Interviewer: The target is the NadR/Ttd14 AAA domain-containing protein from Opitutae.

Target sequence: MPNPLIKVRRIVFLGAECTGKSTIARAVAEHFGEPCSNEYVRQHVEQLDRPLDESDLEPIAQGQIRLEDDAYAKAARYVFHDTNLLSTILYAEQYFNTSIHWVDERFHSRIYDRYYFCQPDIPWKADPGQRVSPQERERLHKQFESILERFRIPYITLKGSPEKRLNTVLETLT

Starting minibinder: GPTKEEKLERIREVAKILEKQFGYLEKLEFKAGEKQTFIKYYSEKDNLILIISYNNGFVFFFIKPKKQ

Backbone model:
Amino acid sequence: MPNPLIKVRRIVFLGAECTGKSTIARAVAEHFGEPCSNEYVRQHVEQLDRPLDESDLEPIAQGQIRLEDDAYAKAARYVFHDTNLLSTILYAEQYFNTSIHWVDERFHSRIYDRYYFCQPDIPWKADPGQRVSPQERERLHKQFESILERFRIPYITLKGSPEKRLNTVLETLT
Amino acid sequence: GPTKEEKLERIREVAKILEKQFGYLEKLEFKAGEKQTFIKYYSEKDNLILIISYNNGFVFFFIKPKKQ
């Protein structure tokens, strides 16, 4: 049982696809022996035979929250999140020109203790579940940068090799 | 706003980039509507379905295994 006086810290990894976001999130979680919540949209698209549309936004948000909650329940000191609802807010705004009030409200109501922002400085290539063109990766990166700054969310940049990125997290998390 | 052909050209540009990784992409399905335009491709090389769509000025895609 976790010590009730120790609060679990929520550590978020953000970035465009093909930036190594999921890789570093899992590597850090493995280093600490703590849980990591995956990016739910990848599970959601497996069941679709059509492009995502506006009607998918709420189920995706609900699924992402469920993955965060499941991981949090297993955590002792840290829970690591491969994205959070900020991605859903960004996609709603940029791809569907809409916003979903309860998603916005839920995102702002949860406290996340640290954000790490993955830079698009690794070679573009297809990974399971990450499928963006080099041009779209750059656009997504700038869109993430813009929303982080608009919401005044402090973040630490992750760049370089997987080893350098891991070291940055280990040096700054404590 | 962009014409239907302009939307399709944006999708085809992304498909050409993806061909560098997945080989020839066979067009399986096409839809050109006012709210959504997409082309569904098949990569025989990797046995994958690629759905490339245009929404609100952006192109994105999803790649998934072809169902057996």

Designer: All structures and binding effects here are computed predictions, not measurements.

Interviewer: The first trial is p.Asn56Gln + p.Phe62Met. The binder's loop residue Asn56 rests on target Tyr95, and its Phe62, in strand 4, on target Val45 and Leu52. Can the pair be regarded as beneficial?

Designer: No, it is predicted to be inconsequential, so the start remains the working design. Gln56 shifts to target Phe96, while Met62 meets target Val45, Leu48, Arg50 and Pro51, apparently trading one set of contacts for an equivalent one.

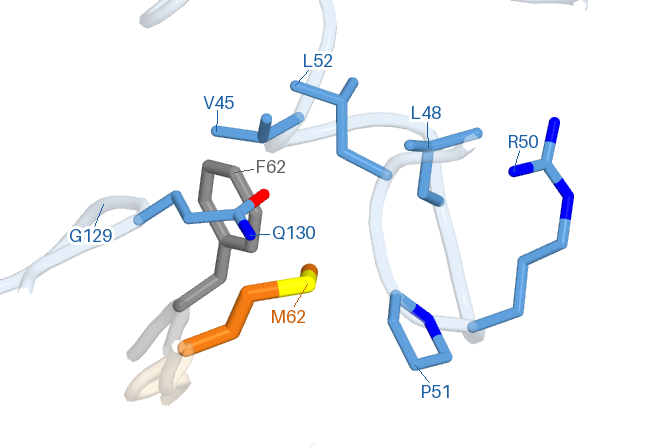
The p.Phe62Met site, with the old side chain gray, the new one orange, and target residues including Val45, Pro51 and Leu52 blue. Dashes in these pictures mark polar contacts in a single prediction; some don't hold up in repeat predictions, and the text doesn't count them.

Interviewer: In p.Arg10Glu + p.Phe22Val + p.Phe58Val, helix residues Arg10 and Phe22 start against target Glu136 and Ala126 respectively, and Phe58, in strand 4, against target Gln94, Tyr95 and Arg139. Should I worry?

Designer: No, predicted binding hardly moves. The salt bridge to Glu136 goes and Val22 only grazes Ala126, but Val58 contacts target Tyr95 and Glu136. Gains at target Pro128 and Gln130 may compensate.

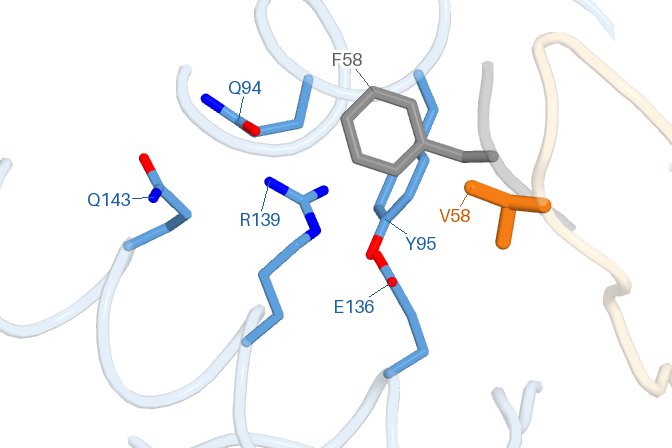
The p.Phe58Val site with target Gln94, Tyr95, Glu136 and Arg139.

Interviewer: For p.Asn55Asp + p.Val59Ile, strand residue Asn55 just brushes target Tyr95 and Phe96, and Val59 target Glu136. Would you tell a colleague to expect stronger or poorer binding?

Designer: Poorer, by prediction. The variant cannot be placed reliably on the target, so contacts offer no explanation.

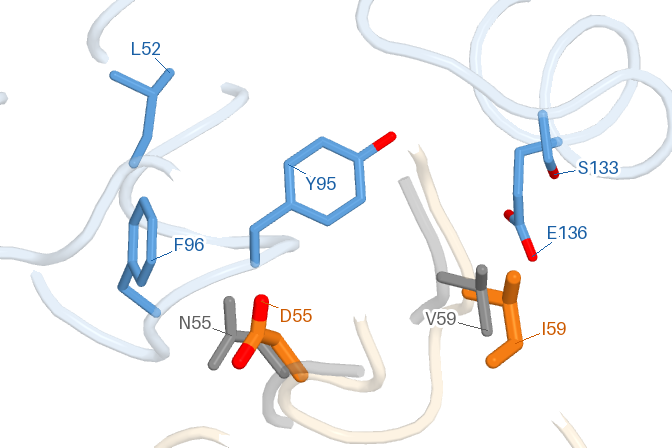
The p.Asn55Asp + p.Val59Ile sites with target Tyr95, Phe96 and Glu136.

Interviewer: The binder's loop residue Gly57 lightly touches target Arg139. How does p.Gly57Glu compare with the working design?

Designer: It is expected to bind about equally and is not kept. Glu57 gains a salt bridge and a backbone hydrogen bond to Arg139, perhaps offset by the cost of shedding water.

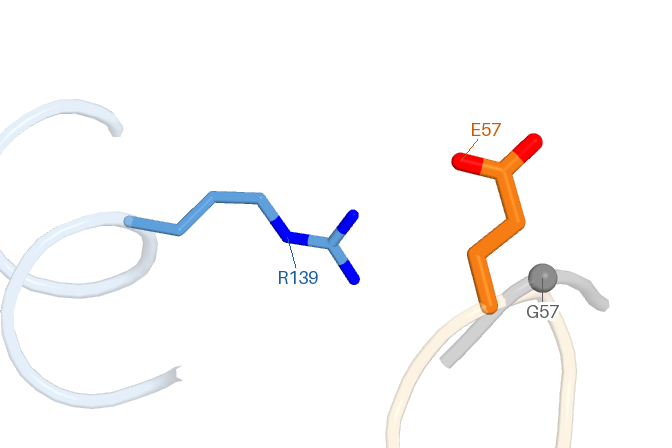
The p.Gly57Glu site with target Arg139.

Interviewer: Characterise p.Gln21Leu + p.Gln36Pro. In the helix, Gln21 hydrogen-bonds to target Ala126's backbone, while loop residue Gln36 lies against target Pro51.

Designer: Predicted binding is impaired, with no dependable model of the complex. Leucine cannot make that side-chain hydrogen bond and proline restricts the loop, so either might be responsible.

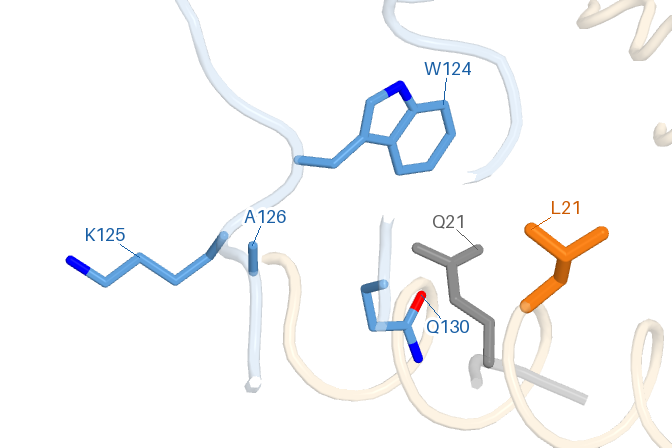
The p.Gln21Leu site with target Trp124, Lys125 and Ala126.

Interviewer: Binder Phe38, in strand 2, also sits on target Pro51. Is p.Phe38Lys beneficial?

Designer: No, it is predicted to be detrimental. The bound arrangement is uncertain, but a charged side chain is probably a poor substitute for an aromatic face against proline's ring.

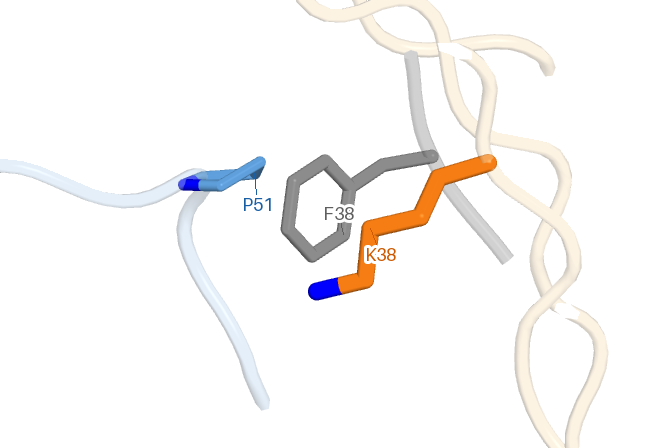
The p.Phe38Lys site with target Pro51.

Interviewer: In strand 4, Phe61 contacts target Arg131 and Val132, and Phe62 target Val45 and Leu52. Should p.Phe61Ala + p.Phe62Gln concern me?

Designer: No, binding is predicted to improve greatly, and this becomes the working design. Ala61 forms a backbone-to-backbone hydrogen bond with target Val132. Gln62 keeps the old contacts, adds target Pro51 and Arg131, and hydrogen-bonds to the backbone of target Arg50 and Leu52. Less bulk may let the strand approach while the amide anchors it, though neither mutation is tested alone.

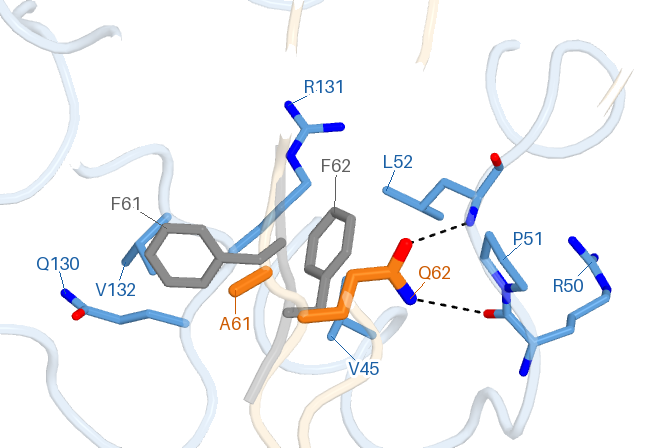
The p.Phe61Ala + p.Phe62Gln sites with target Arg50, Leu52, Arg131 and Val132.

Interviewer: A colleague asks about p.Phe38Val + p.Gln62Met + p.Lys64Tyr. It replaces the ring on target Pro51, that glutamine, and strand 4's Lys64, which bonds to target Leu48's backbone and pairs with target Asp49. Your opinion?

Designer: Predicted binding is far poorer. Val38 still reaches Pro51, but Met62 makes no hydrogen bonds and Tyr64 scarcely meets Leu48 or Asp49. Losing those polar links is the likely cost.

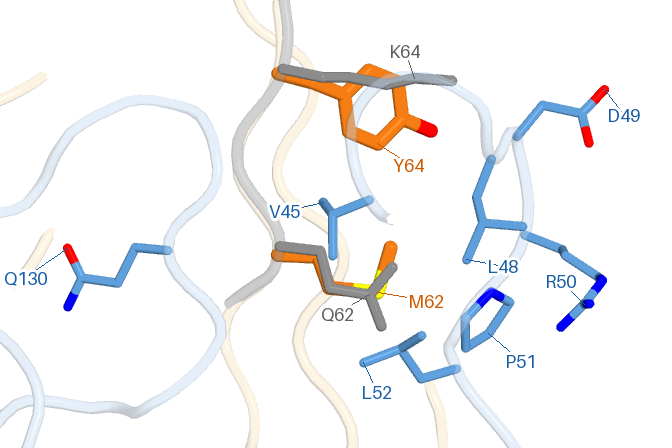
The p.Gln62Met + p.Lys64Tyr sites with target Leu48, Asp49, Arg50 and Leu52.

Interviewer: Binder Phe58 now lies among target Gln94, Tyr95, Glu136, Arg139 and Leu140. Describe how p.Phe58Trp binds.

Designer: More tightly, according to the prediction, so it is carried forward. Trp58 retains those neighbours, reaches target Gln143 and hydrogen-bonds to Gln94's backbone. The indole probably fills the space between the target's helices better, and offers an NH donor that phenylalanine lacks.

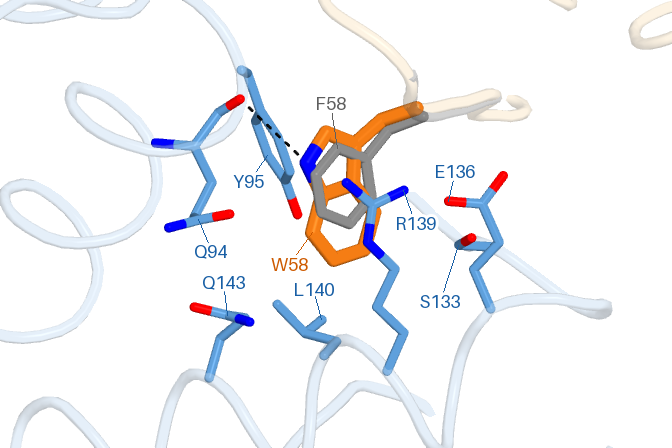
The p.Phe58Trp site with target Gln94, Tyr95, Leu140 and Gln143.

Interviewer: Characterise p.Phe30Gln + p.Phe60Met + p.Pro65Lys. Phe30, in strand 1, has no lasting target contact. In strand 4, Phe60 touches target Tyr95, Arg131 and Ser133, and Pro65 target Pro128.

Designer: Predicted binding improves, and all three join the working design. Met60 keeps only Tyr95, the other two make no persistent contact, and binder Ala61's backbone bond moves from target Val132 to Arg131. The strand may settle more comfortably, but the contacts don't clearly explain the gain.

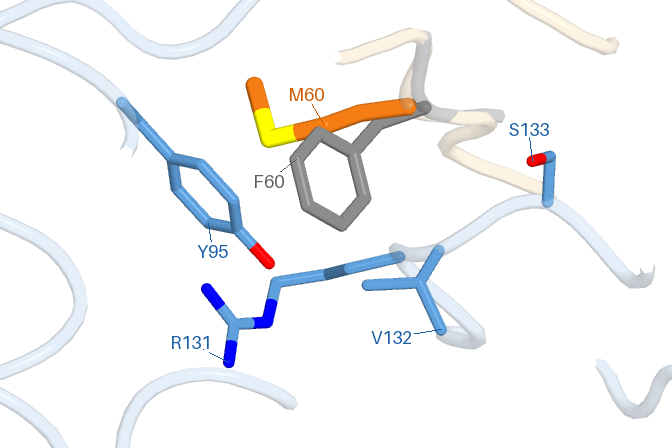
The p.Phe60Met site with target Tyr95, Arg131 and Ser133.

Interviewer: Is p.Phe22Gly + p.Asn56Asp beneficial? Phe22 leans on target Ala126, while Asn56 touches target Tyr95 and now bonds to target Gln94's backbone.

Designer: No, it is modelled as detrimental. Gly22 loses its contact and Asp56 its hydrogen bond. Glycine may loosen the helix, and aspartate lacks asparagine's donor group, so either could contribute.

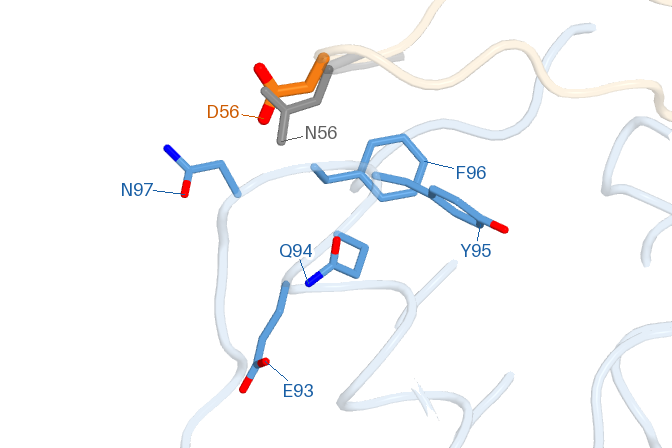
The p.Asn56Asp site with target Gln94, Tyr95 and Asn97.

Interviewer: The binder's own Leu48, in strand 3, skims target Pro128. Need I worry about p.Leu48Arg?

Designer: No, it is expected to leave binding alone, and is not adopted. Arginine makes equally faint contact, suggesting a peripheral position.

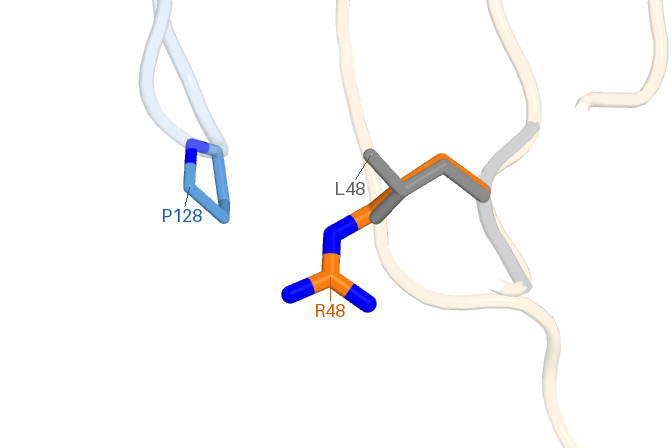
The p.Leu48Arg site with target Pro128.

Interviewer: With p.Gln36Ser + p.Trp58Asp, we change a contact with target Pro51 and the indole bonded to target Gln94. What should my colleague expect?

Designer: Much weaker predicted binding. Ser36 hardly reaches Pro51. Asp58 keeps target Tyr95 and forms a salt bridge with target Arg139, but sits near the negative target Glu136. Lost packing and charge repulsion plausibly outweigh the bridge.

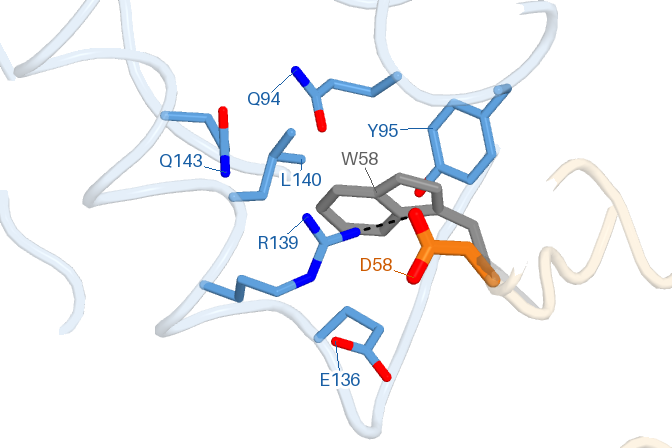
The p.Trp58Asp site with target Tyr95, Glu136 and Arg139.

Interviewer: Binder Ile51, in strand 3, lies along target Asp49, Arg50 and Pro51. How does p.Ile51Trp compare?

Designer: Computed binding is about the same, so isoleucine stays. Tryptophan covers the same three residues, and its extra bulk seems to bring no net benefit.

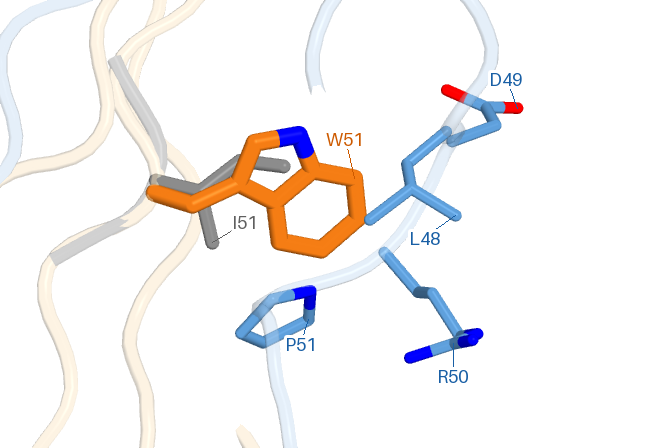
The p.Ile51Trp site with target Asp49, Arg50 and Pro51.

Interviewer: Characterise p.Arg10Asp + p.Asn56Ile + p.Lys64Leu. Arg10 pairs with target Glu136, Asn56 bonds to target Gln94, and Lys64 holds target Leu48 and Asp49.

Designer: Binding is predicted to suffer. All those links vanish, leaving Ile56 against target Tyr95, Phe96 and Asn97, and Leu64 against target Val45. Greasy contacts apparently cannot replace the polar ones.

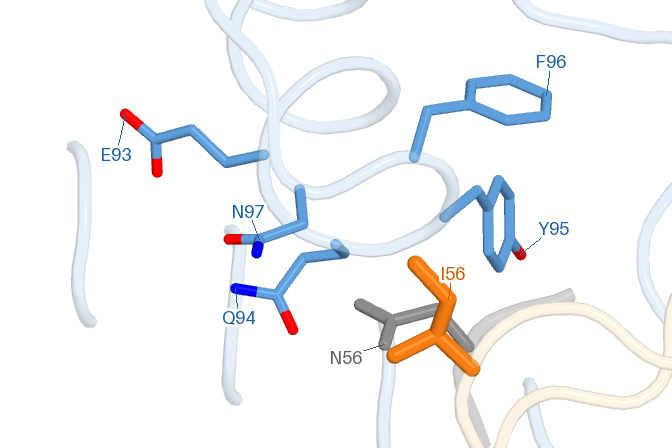
The p.Asn56Ile site with target Gln94, Tyr95, Phe96 and Asn97.

Interviewer: Does p.Ile17Glu + p.Trp58Phe + p.Gln62Asn help? Helix residue Ile17 grazes target Pro134 and Gln135, Trp58 bonds to target Gln94, and Gln62 to target Arg50 and Leu52.

Designer: No, it is predicted to be highly detrimental. Glu17 has no stable contact, Phe58 loses the hydrogen bond, and Asn62 touches only target Val45. One methylene shorter, its amide probably cannot reach the target's backbone.

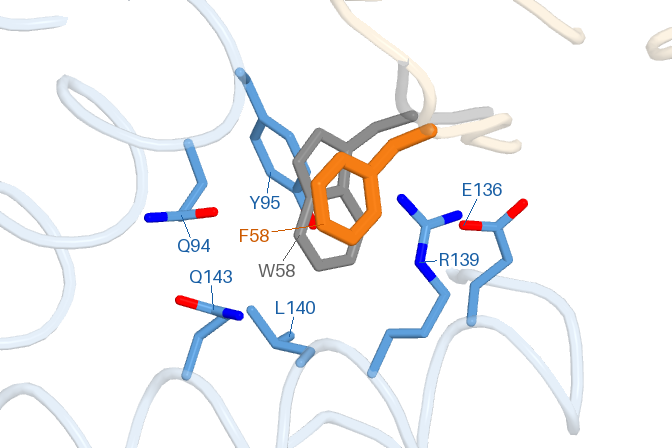
The p.Trp58Phe site with target Gln94, Leu140 and Gln143.

Interviewer: Should I worry about p.Arg10Glu alone? Arg10 pairs with target Glu136 but also lies near target Arg139.

Designer: No, predicted binding is essentially unchanged, and arginine stays. Glu10 has no regular partner, so losing an attraction and a repulsion together may even out.

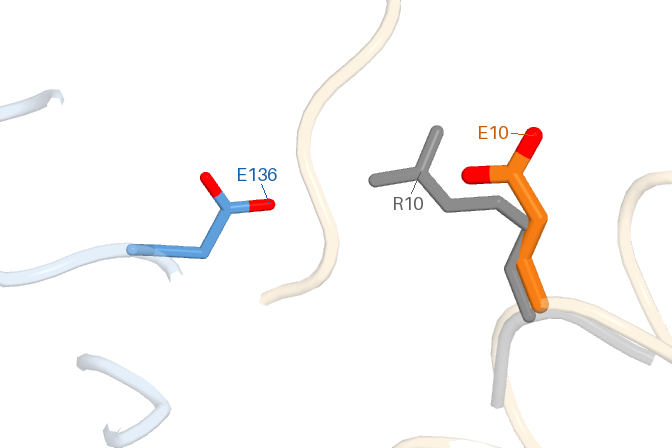
The p.Arg10Glu site with target Glu136.

Interviewer: How would you advise a colleague on p.Ile17Val + p.Leu18Val + p.Ile63Glu? Ile17 skims target Pro134 and Gln135, and Leu18 meets target Trp124. In strand 4, Ile63 touches target Pro128 and pairs backbones with target Gly129 and Gln130.

Designer: Expect poorer binding. Val17 takes over Trp124 from position 18, and Glu63 keeps Pro128 but loses the backbone pairing. That may loosen the strand, though the mutations' effects cannot be separated.

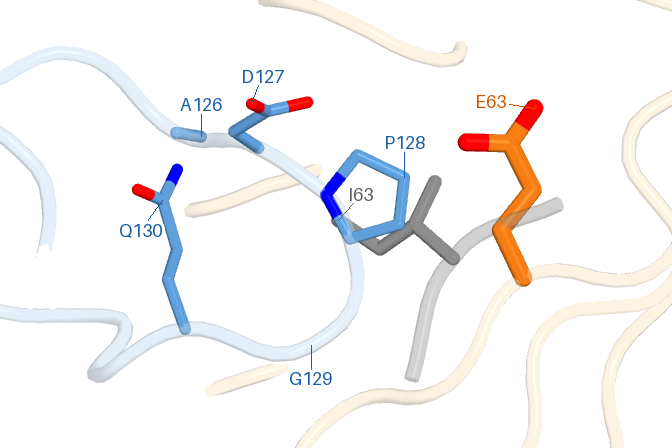
The p.Ile63Glu site with target Pro128, Gly129 and Gln130.

Interviewer: Which design ranks best overall?

Designer: The one carrying p.Phe30Gln + p.Phe58Trp + p.Phe60Met + p.Phe61Ala + p.Phe62Gln + p.Pro65Lys. It is predicted to bind far better than the start, with a confidently modelled interface.

Final sequence: GPTKEEKLERIREVAKILEKQFGYLEKLEQKAGEKQTFIKYYSEKDNLILIISYNNGWVMAQIKKKKQ

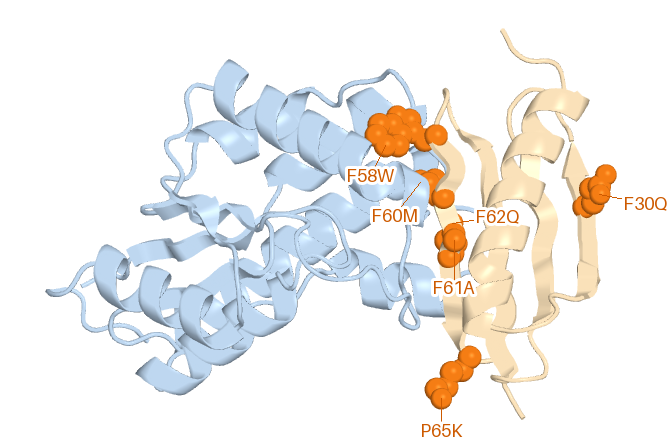
The final complex, with the target pale blue, the binder pale orange, and side chains that differ from the start as orange spheres.

Interviewer: What does this target want from a binder?

Designer: The predictions favor a strand 4 that pairs with the target's backbone between Gly129 and Ser133, and side chains that hydrogen-bond to backbone elsewhere. Trp58, the clearest single gain, combines such a bond with broad packing. Evidence from combined mutations supports a small residue at binder position 61, a long amide at 62, methionine at 60, and keeping Asn56, Ile63 and Lys64. Binder Phe38 supplies a nonpolar face for target Pro51.

They disfavor lysine at binder position 38 and, within combinations, acids at 56, 58 or 63, a shortened amide at 62, and hydrophobic replacements for Gln62 or Lys64. Changing charge at 10, 48 or 57, or adding bulk at 51, is expected to achieve little.